Minibinder variants against an SRPBCC domain-containing protein from Acidobacteriota

Target sequence: MNELRTEIEIDAAPEKIWAVLLDFERYPAWNPLIRSISGEASKGSRLLVRIKPEGGIGMTLRPEVIAADENKKLAWKGQLGFSGIFDGRHEFIINKNGSGRVVFVHREQFSGFLVPIIWPFFEKKVKRGFEDMNAALKRVAEGS

Starting binder sequence: DDEDDDDENLIQLLQMILPQLKKLLKKNKKNGNSKVTKAIKKLIDALEQLAAVVESNDDDYEAKKAAAKKVKKAVKEL

This is the structural model for those sequences.
């Protein structure tokens, strides 16, 4: 099991961050990683997600929502090919820390028999994509 | 179709990593262990077979499963 986990502090209420994350129509205007996303943010629904990190290859994914806990967590799972080859569990998590500020956690867990082969080639690029999105979310949520 | 998108994404990923594995094979032939070189070659062959089966668009799940099993075995041997 391989995991990418990034965090960023955001000076905004959880409700504001949640609203930005669920405003799927606005993603093309701000999100440098998730170029478009559509569907219903409810458990069991499938999304249509276009991911393209800067300078990278774009992919169209149809993940299944596994959690949509208001103001707390939006998560989905997906796969390349069929299950067991290269599977991902993606999470957006909104936590309050001890200072009352919000920590946004952006993480994904990868599993499947191709992960050990693919990981060295893609891990750094994907992590940079997560960090780019996190910074953009912070800017929008804190906005002037 | 949802299944077609998953297959296309797998093909894209394999097309990205196969050239890098072939480059690694050439380096290992020059400087490396023949056992490791053989294992990398088996993996490349298995991945090419998986890509070909997925790309055929025949929806032959058993052929895809068999090709995936060969890849899994080749990964385990590394």
């Amino acid at each position: 099991m391989n995991e990418l986990r990034t965090e960023i502090e955001i000076d905004a209420a959880p409700e504001k961050i949640w609203a930005v994350l669920l405003d799927f129509e606005r993603y093309p205007a701000w999100n440098p990683l998730i170029r478009s996303i559509s569907g219903e943010a409810s458990k069991g629904s499938r999304l249509l997600v276009r991911i393209k990190p800067e300078g990278g290859i774009g992919m169209t994914l149809r993940p299944e929502v596994i959690a949509a806990d208001e103001n707390k967590k939006l998560a989905w799972k997906g796969q390349l090919g069929f299950s067991g080859i290269f599977d991902g569990r993606h999470e957006f998590i909104i936590n309050k820390n001890g200072s009352g500020r919000v920590v946004f956690v952006h993480r994904e867990q990868f599993s499947g028999f191709l992960v050990p082969i693919i990981w060295p080639f893609f891990e750094k690029k994907v992590k940079r994509g997560f960090e780019d999105m996190n910074a953009a979310l912070k800017r929008v949520a804190e906005g002037s | 179709d949802d299944e077609d998108d998953d297959d296309e994404n797998l093909i894209q990923l394999l097309q990205m990593i196969l050239p890098q594995l072939k480059k690694l094979l050439k380096k290992n032939k020059k400087n490396g262990n023949s056992k490791v070189t053989k294992a990398i070659k088996k993996l490349i062959d298995a991945l090419e077979q998986l890509a070909a089966v997925v790309e055929s668009n025949d929806d032959d799940y058993e052929a895809k499963k068999a090709a995936a099993k060969k890849v899994k075995k080749a990964v385990k041997e590394l």

All structures and binding effects described here were computed rather than measured.

1. Leu13Phe + Ala68Leu. The modelled interface deteriorated, and the starting design remained the current lead. Binder Leu13, in helix 1, had rested against target Leu80, Phe86 and Ile118, while Ala68, in helix 3, had met target Phe82 and Phe113. The variant could not be placed reliably on the target. Both mutations added bulk at occupied hydrophobic sites, so crowding at either was plausible.

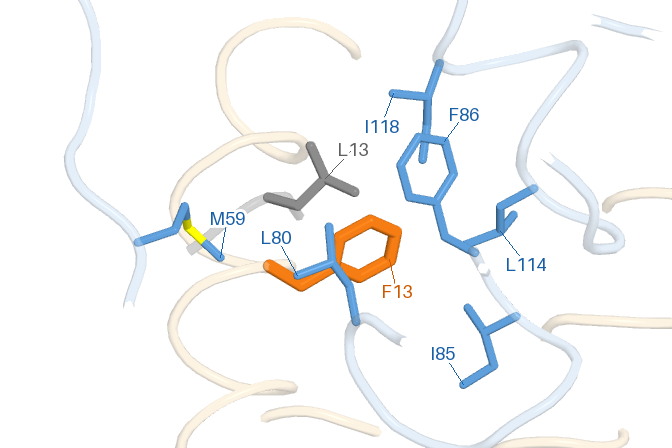
Leu13Phe near target Leu80, Phe86 and Ile118, with the old side chain in gray, the new one in orange and target residues in blue. The close-ups each come from a single predicted structure, whose polar contacts are dashed; the description keeps to bonds found in a majority of the models.

2. Asp2Val. This mutation improved the modelled interface and gave a new lead. At the start of helix 1, binder Asp2 had formed salt bridges with target Arg46 and Arg62. Valine gave these up but still lay against both arginines, and binder Leu13 lost contact with target Phe86. The contacts did not explain the gain, although exposed salt bridges often contribute little because water competes for both charges.

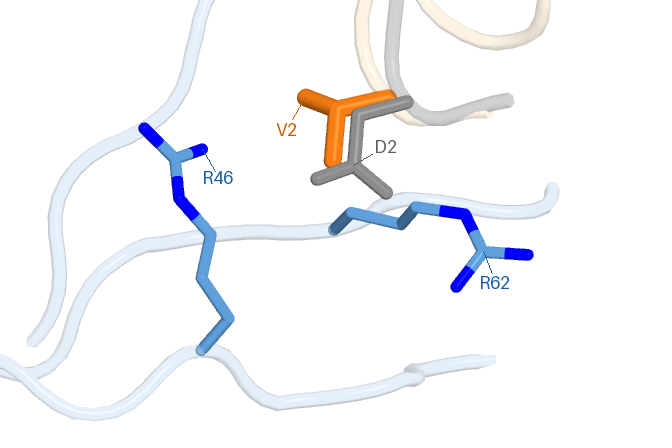
Asp2Val beside target Arg46 and Arg62.

3. Ile17Leu. The modelled interface was essentially unchanged, and Ile17 was kept. This helix 1 side chain traded target Ile118 for Ile117 and Phe121, while binder Gln12 lost contact with target Ile57. One hydrophobic contact apparently substituted for another along the target helix.

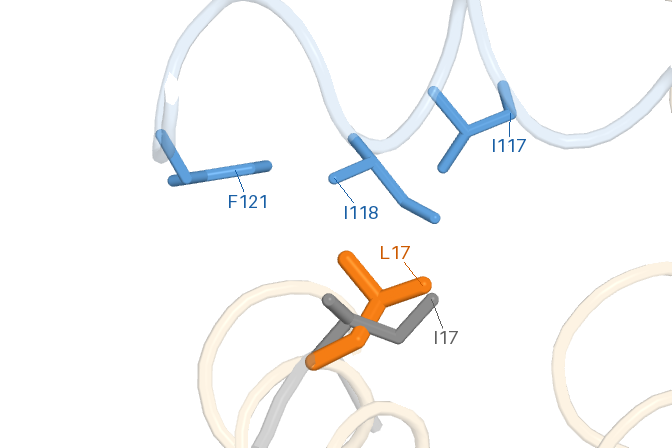
Ile17Leu with target Ile117, Ile118 and Phe121.

4. Gln12Lys + Leu13Met. The modelled interface improved, and both helix 1 mutations were carried forward. Binder Lys12 preserved the hydrogen bond to the backbone of target Gly58 but no longer touched Ile57. Met13 retained target Leu80 and Ile118 and added Met59. Elsewhere, binder Ile17 gained target Phe121, binder Leu47 gained target Leu114, and binder Asn9 lost target Leu80. Flexible methionine may have fitted the hydrophobic surface better, but the two mutations' contributions could not be separated.

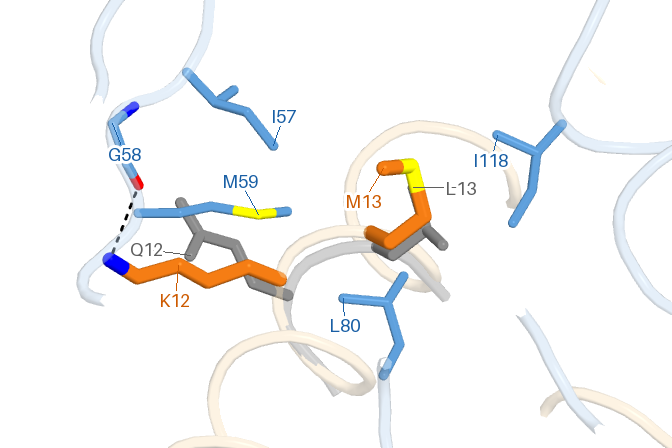
Gln12Lys + Leu13Met among target Ile57, Gly58, Met59, Leu80 and Ile118.

5. Gln20Glu. There was no appreciable change in the modelled interface, so the current lead stood. In helix 1, glutamate lay against target Phe121 as glutamine had, and binder Ile17 picked up target Ile118. The contact at position 20 probably depended more on the shape these side chains share than on charge.

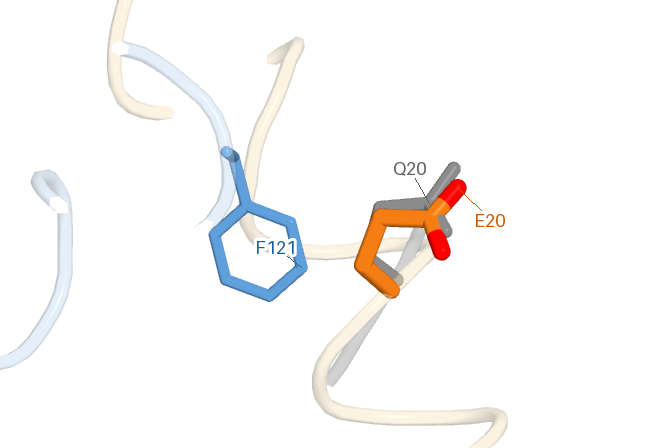
Gln20Glu next to target Phe121.

6. Leu43Phe + Ala68Val. The modelled interface deteriorated sharply, and neither mutation was kept. In helix 2, binder Phe43 added target Leu114 to the existing Ile117 contact. Binder Val68 added target Ile85 to Phe82 and Phe113, and binder Ile17 reached target Ile118. These extra contacts did not account for the outcome. The larger side chains may have strained the packing, and β-branched valine also suits a helix less well than alanine.

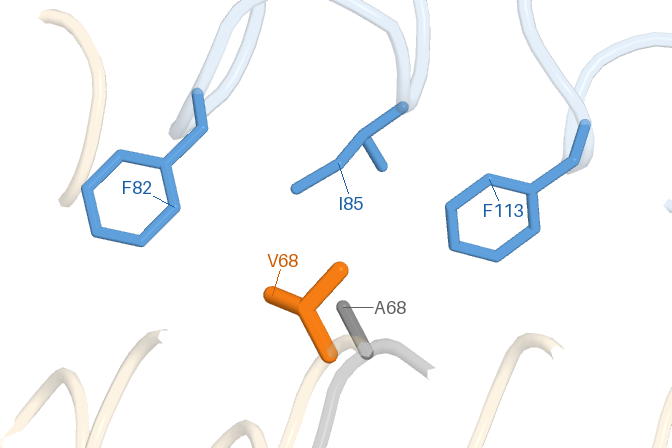
Ala68Val against target Phe82, Ile85 and Phe113.

7. Gln20Asn + Leu43Met. This pair was dropped after the modelled interface deteriorated. Binder Asn20 still touched target Phe121, and Met43 still touched target Ile117, but binder Leu47 lost target Leu114. Asparagine's weaker helix preference or a looser fit of helix 2 could have been responsible.

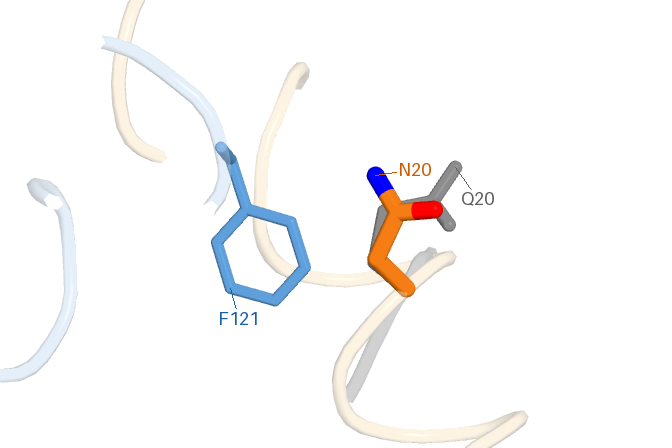
Gln20Asn beside target Phe121.

8. Asn9Asp + Gln20Glu. A large deterioration of the modelled interface left the current lead in place. In helix 1, binder Asp9 retained the contact with target Met59 and the hydrogen bond to the Thr60 backbone, and Glu20 stayed on target Phe121. However, binder Asp6 lost its packing against target Gln79 and Gly81, and binder Leu47 lost target Leu114, although binder Ile17 gained target Ile118. Since Gln20Glu alone had been neutral, Asn9Asp was the likely cause, perhaps because a charge is costly to shield from water against the target strand.

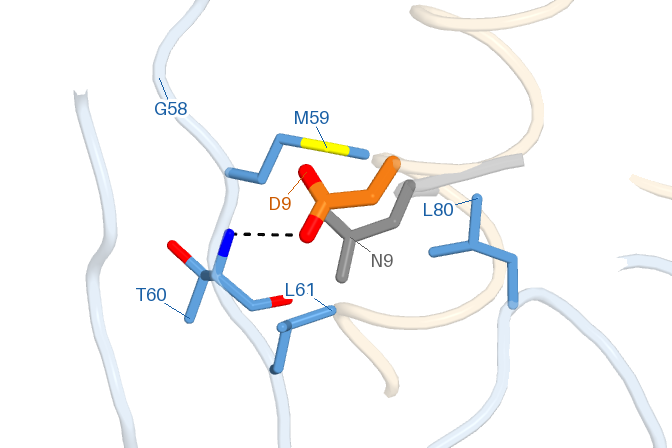
Asn9Asp with target Gly58, Met59, Thr60, Leu61 and Leu80.

9. Val2Phe + Asn9Tyr. The modelled interface deteriorated markedly, and the variant was discarded. Binder Val2 had lain against target Arg46 and Arg62, and Asn9 had touched target Met59 and bonded to the Thr60 backbone. With both replaced, no dependable binding arrangement emerged. Tyrosine may have been too large for the asparagine site, though Phe2 could also have contributed.

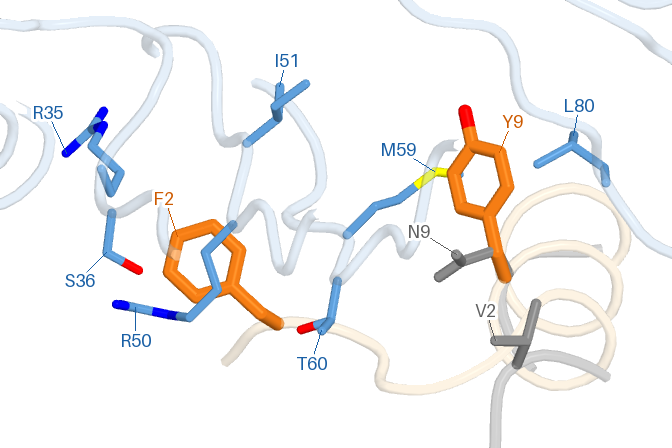
Val2Phe + Asn9Tyr laid onto the earlier design's pose, near target Arg35, Arg50, Met59, Thr60 and Leu80.

10. Ile17Asn + Lys72Glu. Together these made the modelled interface deteriorate severely, and neither was retained. Binder Ile17 had contacted target Phe121, and Lys72, in helix 3, had contacted target Phe113. The variant's position on the target was uncertain. Both mutations reduced the nonpolar surface offered to an aromatic ring, and either could have caused the loss.

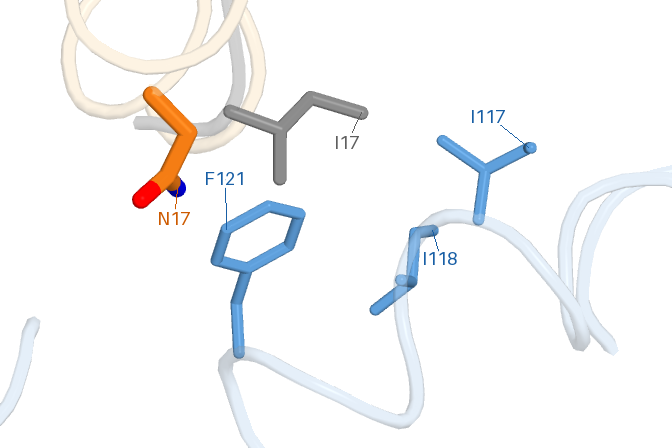
Ile17Asn laid onto the earlier design's pose, beside target Ile117, Ile118 and Phe121.

11. Met13Leu + Met16Phe. The modelled interface deteriorated, so both helix 1 methionines stayed. Binder Leu13 kept target Leu80 and Ile118 but exchanged Met59 for Phe86. Phe16 extended from target Ile57 to Phe121 and Phe122. Binder Asn9 regained target Leu80, while binder Leu47 lost target Leu114. The result was consistent with a preference for methionine at 13, but a poor fit of the rigid ring at 16 was also possible.

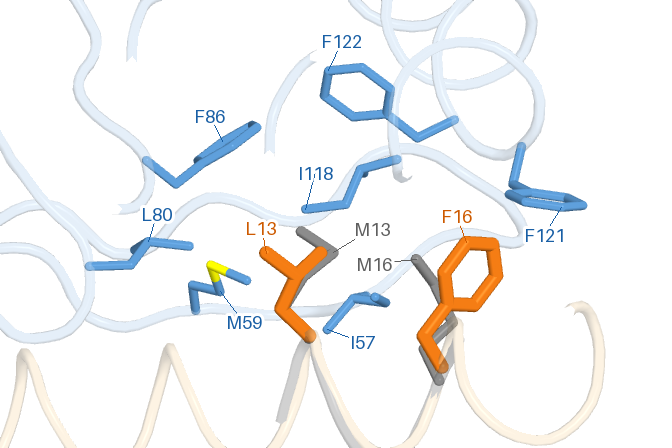
Met13Leu + Met16Phe among target Ile57, Met59, Leu80, Phe86, Ile118, Phe121 and Phe122.

12. Asp5Thr + Lys65His. With these mutations the modelled interface improved, and the variant became the current lead. In helix 1, binder Thr5 replaced a salt bridge to target Arg62 with a hydrogen bond and stayed packed against it. In helix 3, His65 settled against target Phe82, which lysine had only grazed. Ring-to-ring packing may have helped, as may reduced negative charge in the acidic N-terminus, but neither mutation was tested alone.

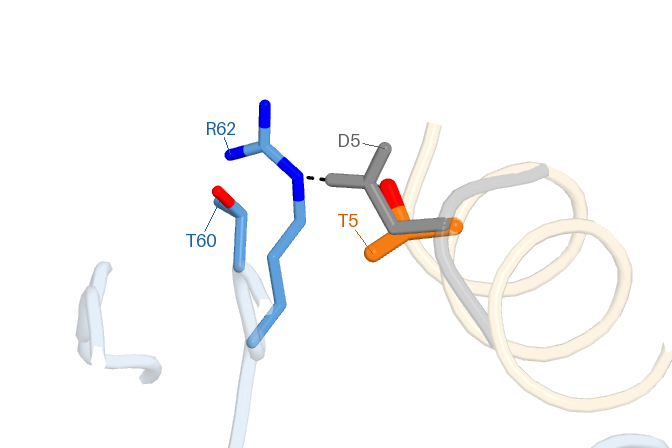
Asp5Thr beside target Thr60 and Arg62.

13. Gln20Glu. On the new lead, this mutation again left the modelled interface about the same and was not adopted. Binder residue 20 kept its contact with target Phe121, supporting the view that a negative charge was tolerated there without benefit.

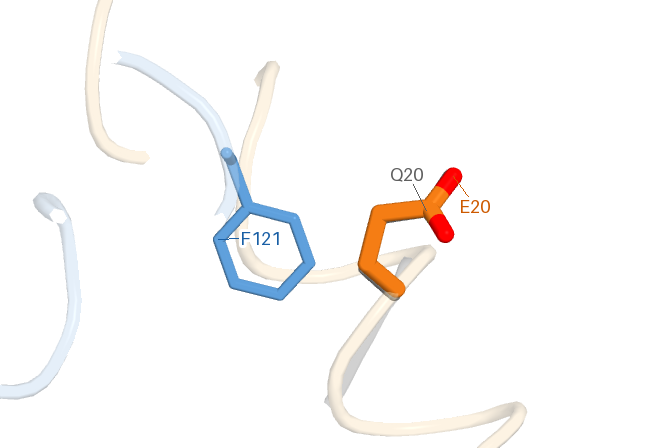
Gln20Glu against target Phe121.

14. Leu10Tyr. The modelled interface deteriorated steeply, and leucine was retained. Binder Leu10, in helix 1, had nestled against target Leu80, Gly81 and Ile85, whereas tyrosine only brushed target Gly81 and Leu114. Binder Asp6 lost target Gln79 and its backbone hydrogen bond to Gly81, and binder Val2 lost target Arg46. Binder Thr5, Met16 and Ile17 gained target Thr60, Phe122 and Ile118, respectively. The ring probably did not fit the leucine site and shifted the helix.

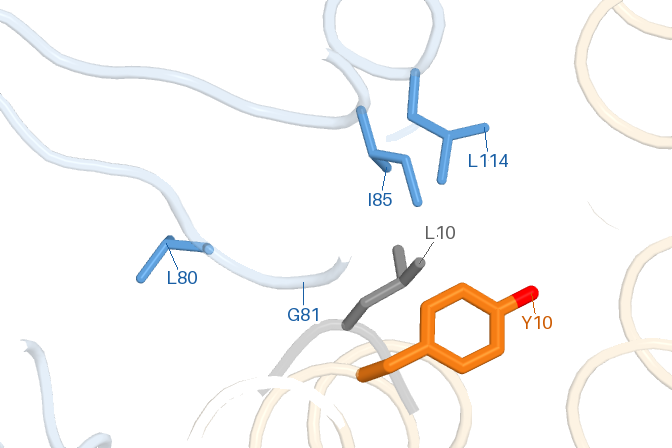
Leu10Tyr near target Leu80, Gly81, Ile85 and Leu114.

15. Leu47Met + Leu78Glu. Deterioration of the modelled interface ruled out this pair. In helix 2, binder Met47 failed to maintain leucine's contact with target Leu114. The C-terminal residue 78 only skimmed target Ile117 before and after, and binder Ile17 gained target Ile118. The lost Leu114 contact offered the simplest explanation, although an effect of Glu78 could not be excluded.

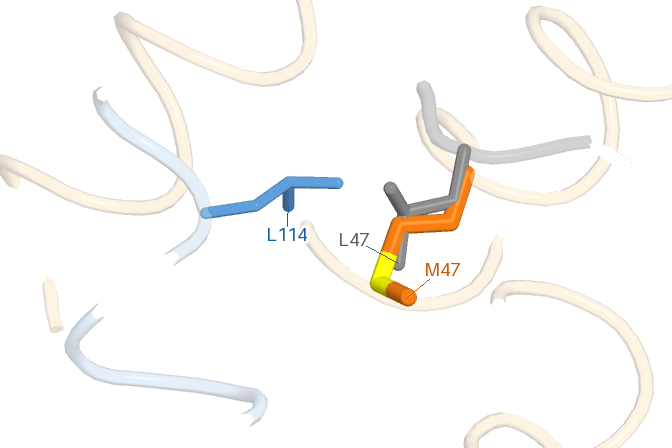
Leu47Met near target Leu114.

16. Leu47Phe. This mutation caused the modelled interface to deteriorate greatly and was not kept. Binder Phe47 still touched target Leu114, but binder Leu21 lost target Ile117 while binder Ile17 gained target Ile118. Touching Leu114 was evidently not sufficient, and the ring may have disturbed neighbouring packing that leucine's shape allowed.

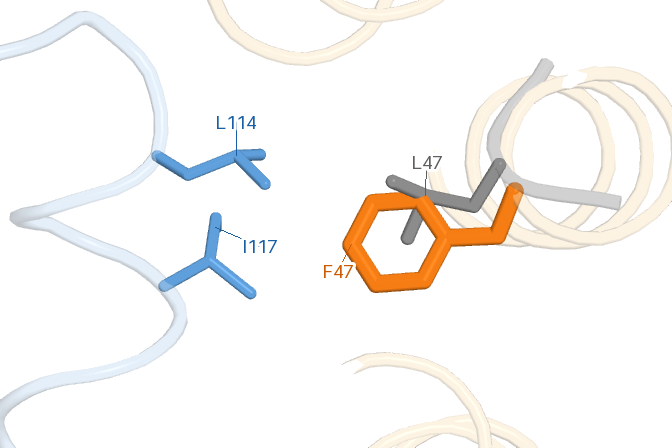
Leu47Phe with target Leu114 and Ile117.

The best design was variant 12, which carried Asp2Val + Asp5Thr + Gln12Lys + Leu13Met + Lys65His. Its modelled interface was greatly improved over the start and was predicted with confidence.

Final binder sequence: DVEDTDDENLIKMLQMILPQLKKLLKKNKKNGNSKVTKAIKKLIDALEQLAAVVESNDDDYEAKHAAAKKVKKAVKEL

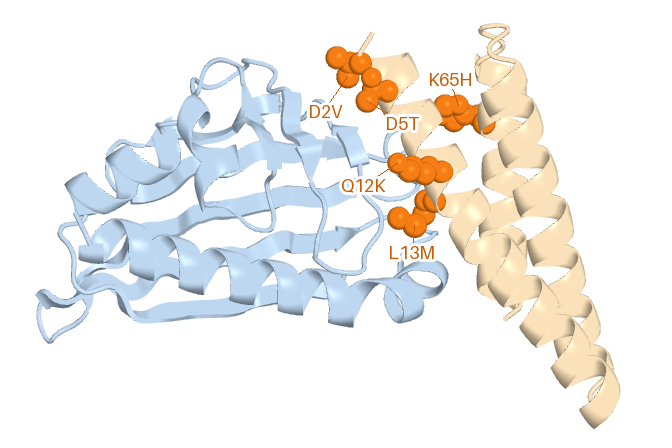
The whole final complex, with the target in pale blue, the binder in pale orange and side chains that differ from the start as orange spheres.

Overall, the predictions favored aliphatic side chains against the target's hydrophobic surface. In binder helix 1, these were Leu10 against target Leu80, Gly81 and Ile85, Met13 against Met59, Leu80, Ile118 and Phe122, Met16 against Ile57, and isoleucine or leucine at 17 near Phe121. Binder Leu21, Leu43 and Val75 covered target Ile117, and binder Leu47 met target Leu114. Around target Phe82 and Phe113, the preferred design had a small Ala68 flanked by His65, Val71 and Lys72.

At the polar edge, the predictions favored a neutral Asn9, with binder Asp6, Asn9 and Lys12 hydrogen-bonding to the target backbone at Gly81, Thr60 and Gly58. Uncharged Val2 and Thr5 sufficed beside target Arg46 and Arg62, and binder position 20 accepted glutamine or glutamate. The clearest things to avoid were large aromatic rings at binder positions 10 and 47 and, probably, a negative charge at 9. Aromatics at 2, 9, 13, 16 and 43, larger residues at 68, Asn17 and Glu72 were also disfavored, but only as members of pairs.